# Side-chain requirements for a nanobody against a Slackia hydrogenase maturation protease

A surface that mixes nonpolar and charged groups poses a chemical problem: a binder must cover the former without stripping water from the latter and leaving them unpaired. The largely helical site considered here, on a hydrogenase maturation protease from Slackia, is such a surface. All structures and binding outcomes below are computed rather than measured.

Target sequence: MYLDAKFEQLAEYDAAIAGDVDADACIVGFGELPDQVFSALRAACAGIGMPDPVIVDVSLVGEPAHATFVVEALDPAAIIVADGIAAAMLSDGYHAKLPLNAATRLLGRPFVAFESFQGDLSDDELKQRDWALIKTLKRA

Starting nanobody (VHH): EVQLQASGGGLVQAGGSLRLSCAASRSLLDFYSMGWYRQAPGKQRELVASITDDGITKYPDSVKGRFAISRDNAENTVYLQMNSLKPEDTAVYYCNTRDGFGEEFWGQGTQVTVSS

In silico complex, binder last:
């Protein structure tokens, strides 16, 4: 029942969404995630008990309001934003400041955004910071 | 860049005990999990114990109740307590760590030989 409504709402955006629409974690990026980024974030999501995240490519949804519609229709338990372009688009669509390289809550939902997660993977200190931020999304 | 130093292996009679240590060159808090694997000649490497950063442990049935993994975050060291050792436990034992993004780091092995 609820799942059927979710499929109907998201049908227009099918090209922008990869994975299970009922996933607990949602990764948002601008453009296709590089393989290295996807592999790392998938491992991190599994490590916090939210395996097999759904992926949203906001470059394929058009306007910021459409990005927020997709995320809200997916209704994930936690959100990870992989780049600052996607974060800015969500910030615009939600009419909210979304801090980069930090954790916050977006309408009560645990949320982490990175300016460049890909760039962080080449630096041990930034990897440690990013892992610590993602761990804040873990359910108690 | 991550260095893991395993020690504590040796020759022990069946029914005996050994304690293996694995000292890491970085904080254990940098990793999602730490573990011990073993490999006997001609066999595949197998997990014998793992522990996550929040303390969840995992053991295969072959060692459950006999082996215990623990860690000391202040000393950046992971331990494997092996009790009631059997000749079948004879192997090279390796420690490993894995970070939150899936990268694994391996130590050099330490030989454990259990005589009958």
């Amino acid at each position: 029942m609820y799942l059927d409504a979710k499929f109907e709402q998201l049908a227009e955006y099918d090209a922008a969404i990869a994975g299970d629409v009922d996933a607990d974690a949602c990764i948002v990026g601008f453009g296709e995630l590089p393989d290295q980024v996807f592999s790392a974030l998938r491992a991190a999501c599994a490590g916090i008990g939210m395996p097999d995240p759904v992926i949203v490519d906001v470059s394929l949804v058009g306007e910021p309001a459409h990005a927020t519609f997709v995320v809200e229709a997916l209704d994930p338990a936690a959100i990870i934003v992989a780049d600052g372009i996607a974060a800015a688009m969500l910030s615009d669509g939600y009419h909210a400041k979304l801090p980069l390289n930090a954790a916050t809550r977006l309408l009560g939902r645990p949320f982490v955004a990175f300016e460049s997660f890909q760039g962080d993977l080449s630096d041990d200190e930034l990897k440690q910071r990013d892992w610590a931020l993602i761990k804040t999304l873990k359910r108690a | 860049e991550v260095q893991l130093q395993a020690s504590g292996g040796g020759l022990v009679q069946a029914g005996g005990s050994l304690r293996l240590s694995c000292a890491a060159s970085r904080s254990l808090l940098d990793f999602y999990s730490m573990g011990w694997y073993r490999q006997a000649p001609g066999k595949q490497r197998e997990l014998v114990a793992s522990i996550t950063d929040d303390g969840i442990t995992k053991y295969p049935d072959s060692v459950k109740g006999r082996f215990a993994i623990s860690r000391d975050n202040a000393e950046n060291t992971v331990y494997l307590q092996m009790n009631s050792l059997k000749p079948e436990d004879t192997a090279v034992y390796y420690c490993n760590t894995r970070d939150g993004f899936g990268e694994e780091f391996w130590g050099q092995g330490t030989q454990v030989t259990v005589s009958s």

Numbering is sequential along each chain and follows no antibody scheme. In the starting model, binder F101 in CDR3 sits among target A40, A44, F117, L121, K127, D130, W131 and I134, with salt bridges nearby. Each round modifies the current lead, initially this design.

## Round 1. L28S/F105R

In our computational screen, L28S/F105R is predicted to strengthen binding, and it becomes the current lead. Neither position 28 in CDR1 nor 105 in CDR3 contacts the target consistently, before or after. Elsewhere, binder F31 replaces D30 against target Q128, binder D53 gains a hydrogen bond to target W131, and binder Y32 leaves target G47 and W131. The benefit may come from loop rearrangement, and this round cannot assign it to either mutation.

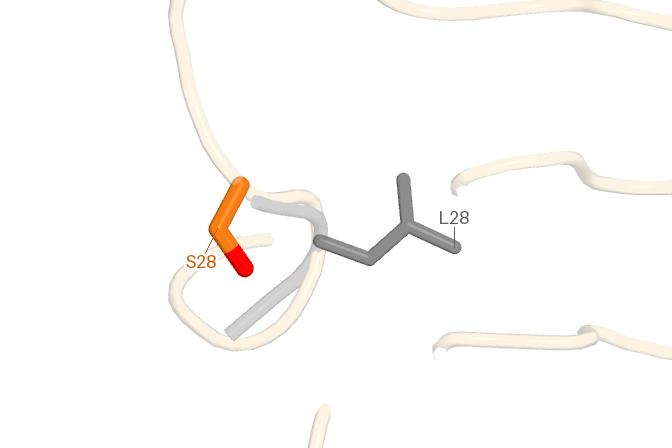
L28S, with the old binder laid onto the new pose, the old side chain gray and the new orange; target residues, blue in close-ups, are too distant to appear. These views use one predicted model apiece and draw its polar contacts as dashes; only those that persist from model to model count as bonds in the text.

## Round 2. F31I

For the binder in complex with the target, F31I is a predicted affinity-reducing change and is not kept. In CDR1, F31 rests against target K127, Q128 and W131, whereas isoleucine finds no lasting contact. Binder Y32 regains target G47, but binder D53 loses its hydrogen bond to target W131. The shorter, branched side chain probably cannot reach the surface that the ring covers.

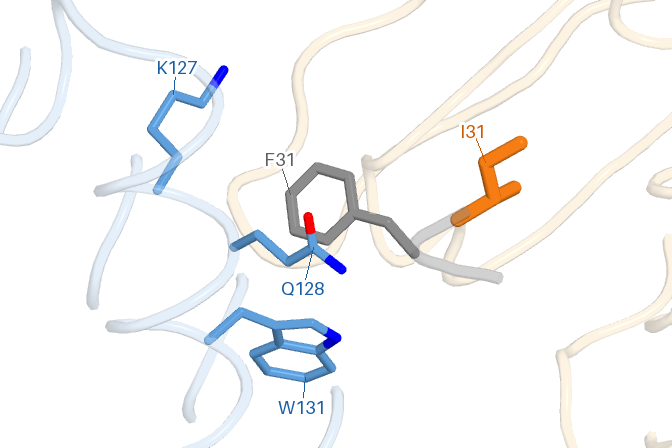
F31I with target K127, Q128 and W131.

## Round 3. F101I

The binder bearing F101I is predicted to underperform the current lead by a wide margin, so F101 stays. Phenylalanine occupies a largely nonpolar pocket that includes target F117, L121, W131 and I134. The variant cannot be placed reliably on the target, leaving its contacts unknown. Hydrophobicity alone seems insufficient, and the size and flat shape of the ring may matter.

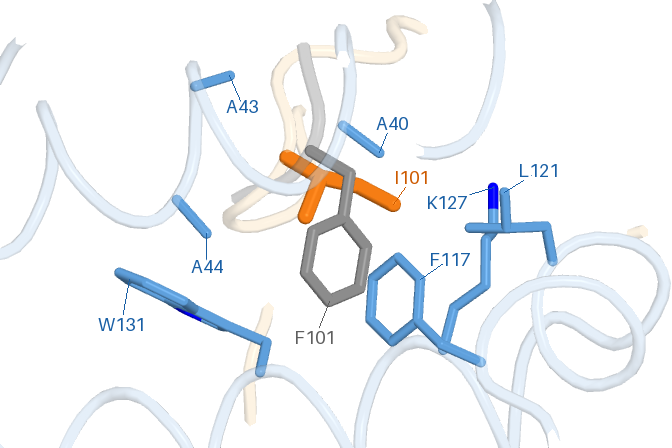
F101I with target A40, A43, A44, F117, L121, K127 and W131.

## Round 4. D99Y

The D99Y variant is expected to bind the target far worse and is set aside. In CDR3, D99 forms a salt bridge with target K127. Tyrosine instead hydrogen-bonds to the backbone of target K127 and Q128 and lies against both residues and W131. These additions apparently fail to offset the lost charge pair or the cost of accommodating a large ring.

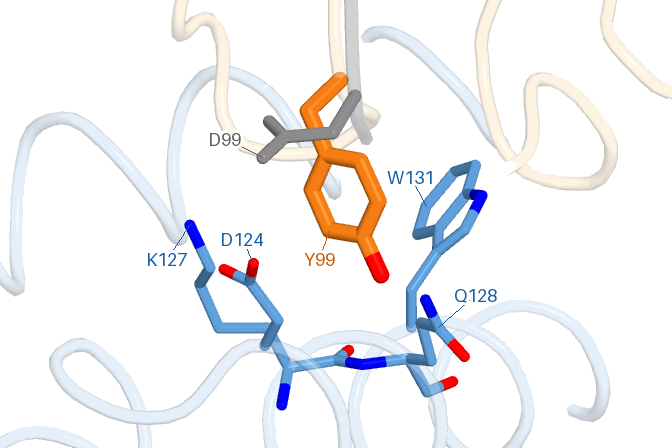
D99Y with target D124, K127, Q128 and W131.

## Round 5. D53S

Our screen predicts that D53S weakens binding, and the current lead stands. In CDR2, D53 hydrogen-bonds to target W131 and pairs with target K135. Serine maintains neither interaction, and the salt bridge from binder D54 to target K138 also disappears. The carboxylate plausibly helps hold this loop beside the target's lysines.

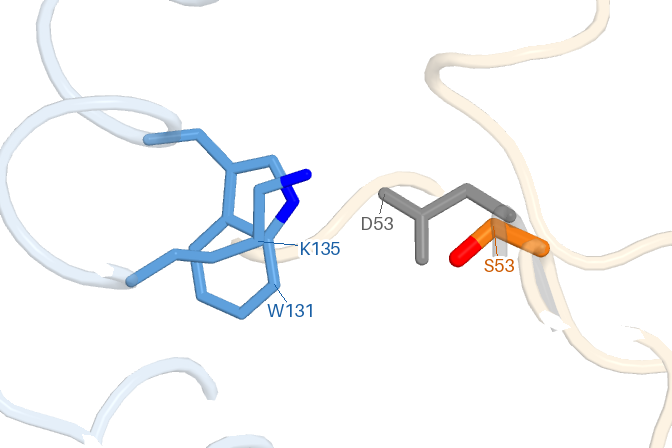
D53S with target W131 and K135.

## Round 6. L29Y

In the modelled complex, L29Y is an affinity-enhancing change and is carried forward. L29 in CDR1 has no persistent partner, while tyrosine lies against target D124 and Q128. Binder R26 gains a salt bridge to target E125, and binder D30 gains one to target K135 plus a backbone hydrogen bond to target Q128. Binder F31 loses its contact with target Q128, and binder D53 its hydrogen bond to target W131. A ring with a polar tip may suit this polar surface and help reseat CDR1.

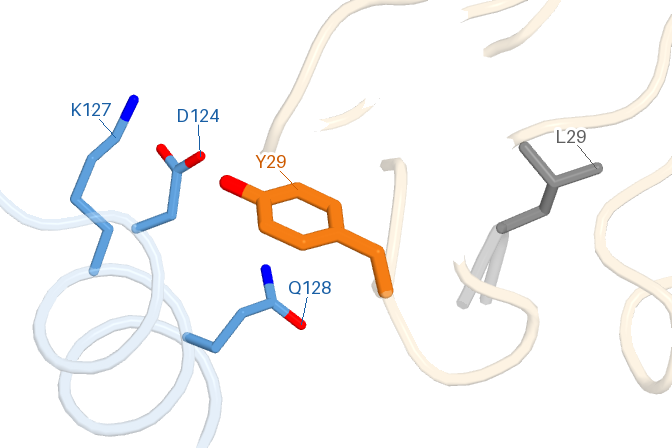
L29Y with target D124, K127 and Q128, the old binder superimposed on the new pose.

## Round 7. Y29N/D99W

The binder bearing Y29N/D99W falls far below the current lead in predicted binding, and neither mutation is kept. N29 gives up target D124 and Q128 and only grazes target K135. W99 touches target Q128 but forfeits the salt bridge to target K127. Binder D30 now leans against Q128, losing its hydrogen bond there and its pairing with K135. The loss of D99 could suffice, as round 4 suggests, but the two effects are not separated.

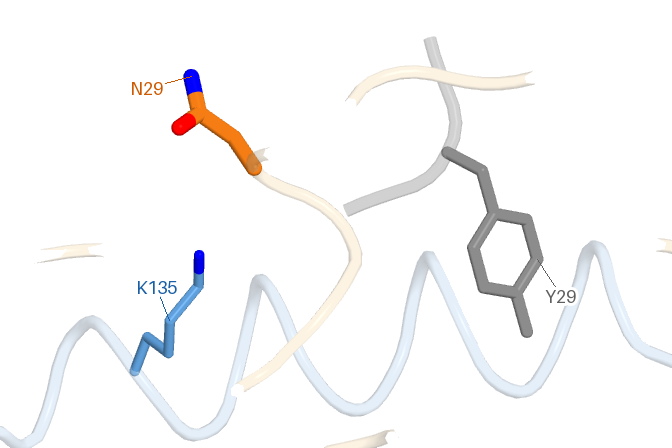
Y29N with target K135, the old binder superimposed on the new pose.

## Round 8. G102L

The G102L variant is computed to bind the target far worse and is discarded. In CDR3, G102 only brushes target A43. Leucine makes fuller contact there, but the main-chain hydrogen bond between binder G100 and target A44 is lost. Glycine may permit a close approach or a backbone conformation that a side chain disfavors.

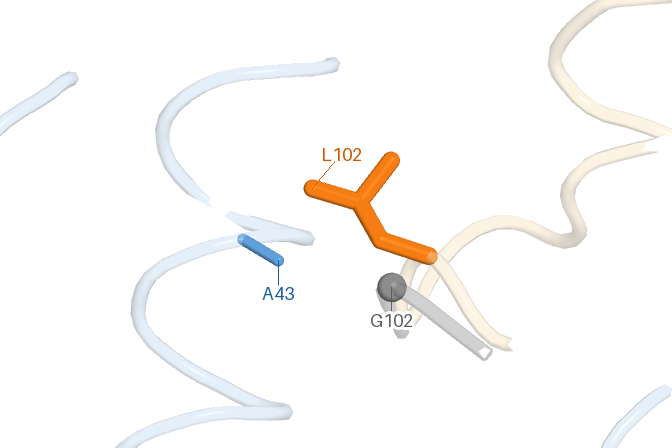
G102L with target A43.

## Round 9. F101W

In our screen, F101W is predicted to weaken binding greatly, so phenylalanine remains. Tryptophan retains most of the pocket contacts and adds a hydrogen bond to the backbone of target K127, but it no longer meets target L121. Together with F101I, this suggests a pocket matched to the shape of phenylalanine, where a larger ring seats poorly.

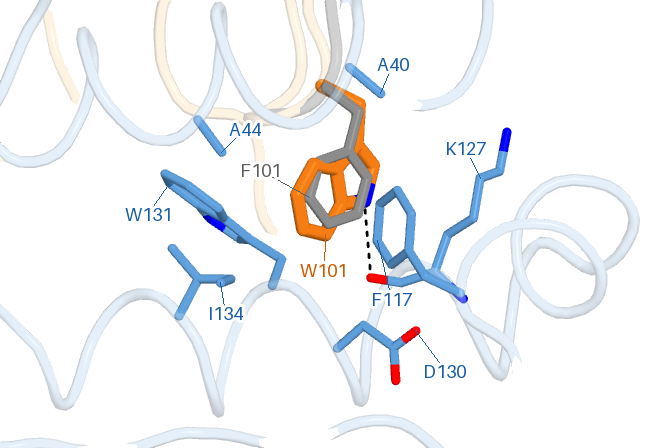
F101W with target A40, A44, F117, K127, D130, W131 and I134.

## Round 10. G102T

For the modelled complex, G102T is a strongly affinity-reducing change and is not adopted. Threonine, like glycine, makes only glancing contact with target A43, so the contacts do not explain the result. Because leucine also fares badly, a need for glycine's small size or backbone freedom is a reasonable inference.

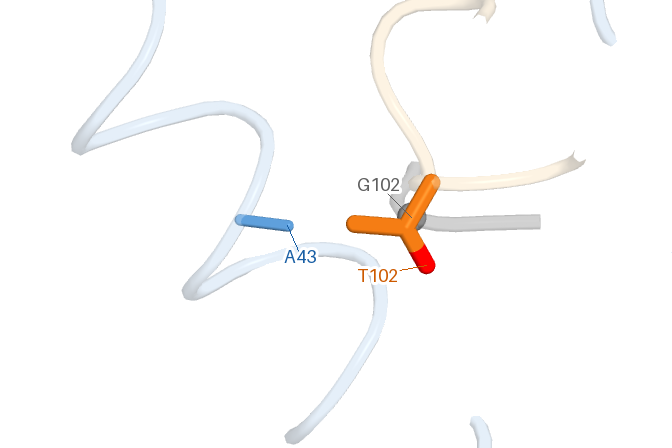
G102T with target A43.

## Round 11. R26N

The binder bearing R26N is predicted to perform like the current lead, which is retained. R26 in CDR1 forms a salt bridge with target E125, whereas asparagine has no stable target partner. This ion pair seems to contribute little, perhaps because water solvates the separated charges about as well.

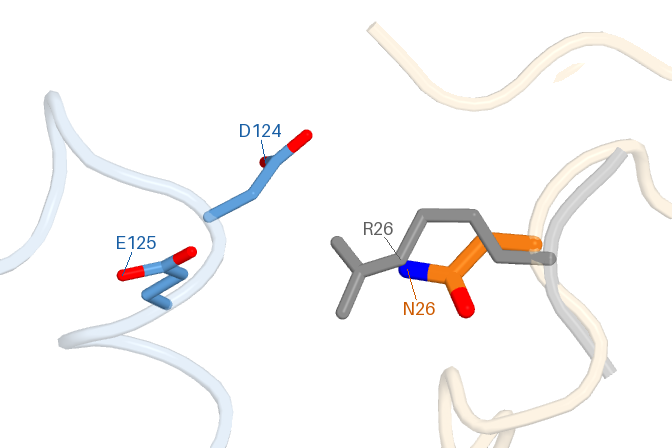
R26N with target D124 and E125.

## Round 12. Y32R

The Y32R variant is expected to bind the target about as well as the current lead, and Y32 stays. Both side chains at this CDR1 position rest against target G47. Arginine adds a hydrogen bond to the backbone of target A43, and binder V2 gains a backbone hydrogen bond to target D124. The cost of desolvating and ordering arginine may cancel these gains.

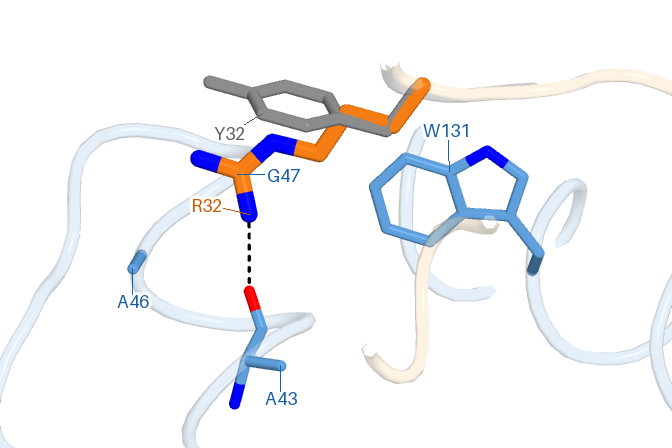
Y32R with target A43, A46, G47 and W131.

## Round 13. G100W

Our screen predicts that G100W strengthens binding, and the variant becomes the current lead. This CDR3 position keeps its main-chain hydrogen bond with target A44, while the new indole covers target G47 and W131. Binder Y32 leaves G47, and binder V2 gains a backbone hydrogen bond to target D124. The benefit probably comes from burying more nonpolar surface while preserving the backbone pairing.

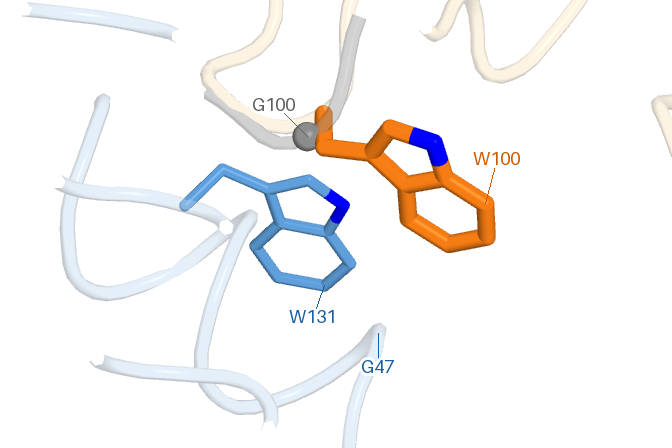
G100W with target G47 and W131.

## Round 14. S28L

For the binder in complex with the target, S28L is predicted to reduce affinity sharply, so serine is kept. S28 only skims target Q128, and leucine makes no sustained contact. At target D124, binder Y29 loses its contact and binder V2 its hydrogen bond, while binder E1 trades a like-charge approach for a backbone hydrogen bond. Serine likely acts indirectly through the shape of CDR1. This reversion supports a role for L28S in round 1, although F105R is never tested alone.

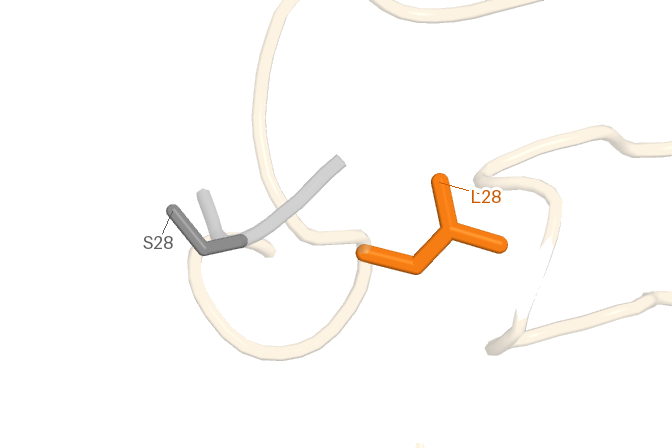
S28L, with the old binder superimposed on the new pose and no target residue near enough to draw.

## Round 15. D30T

The binder bearing D30T underperforms the current lead in predicted binding and is not kept. In CDR1, D30 pairs with target K135 and both touches and hydrogen-bonds to target W131. Threonine preserves the backbone hydrogen bond to target Q128 and bonds to it further, but loses W131 and K135. A carboxylate appears better suited to the neighboring indole and lysine.

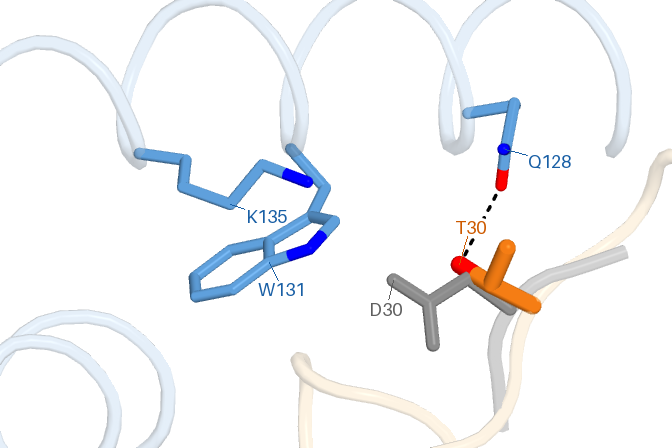
D30T with target Q128, W131 and K135.

## The resulting design and what the predictions favor

The best design overall carries L28S/L29Y/G100W/F105R. It is predicted to bind far better than the starting nanobody, and its interface is modelled with confidence.

Final sequence: EVQLQASGGGLVQAGGSLRLSCAASRSSYDFYSMGWYRQAPGKQRELVASITDDGITKYPDSVKGRFAISRDNAENTVYLQMNSLKPEDTAVYYCNTRDWFGEERWGQGTQVTVSS

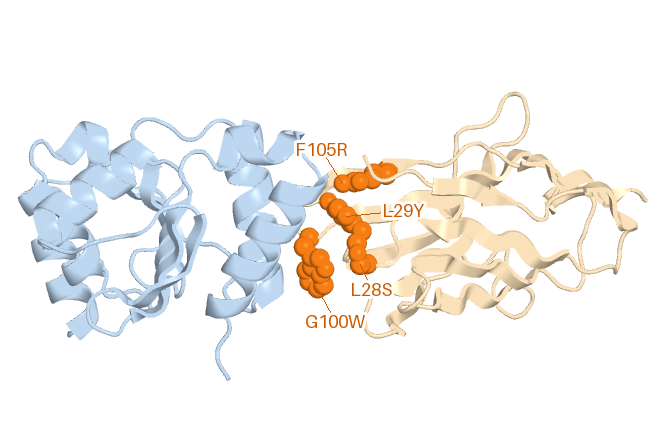
The final complex, with the target pale blue, the binder pale orange and the side chains that differ from the start as orange spheres.

The predictions favor an interface centered on the binder's CDR3: aspartate at 99 to pair with target K127, tryptophan at 100 over target G47 and W131, phenylalanine at 101 in the nonpolar pocket, and glycine at 102. Around this core, they favor a small serine at binder position 28, tyrosine at 29 against target D124 and Q128, and acidic side chains at binder positions 30 and 53, each modelled at some stage in a salt bridge with target K135. Phenylalanine is preferred to isoleucine at binder position 31, while 26 and 32 tolerate the mutations tried.

The predictions disfavor resizing binder F101, adding a side chain at 102, restoring leucine at 28, and removing the carboxylates at 30, 53 or 99. Extra contacts alone are a poor guide: added bulk appears to help where it covers target surface while sparing the pocket fit, the backbone pairing and the key salt bridges.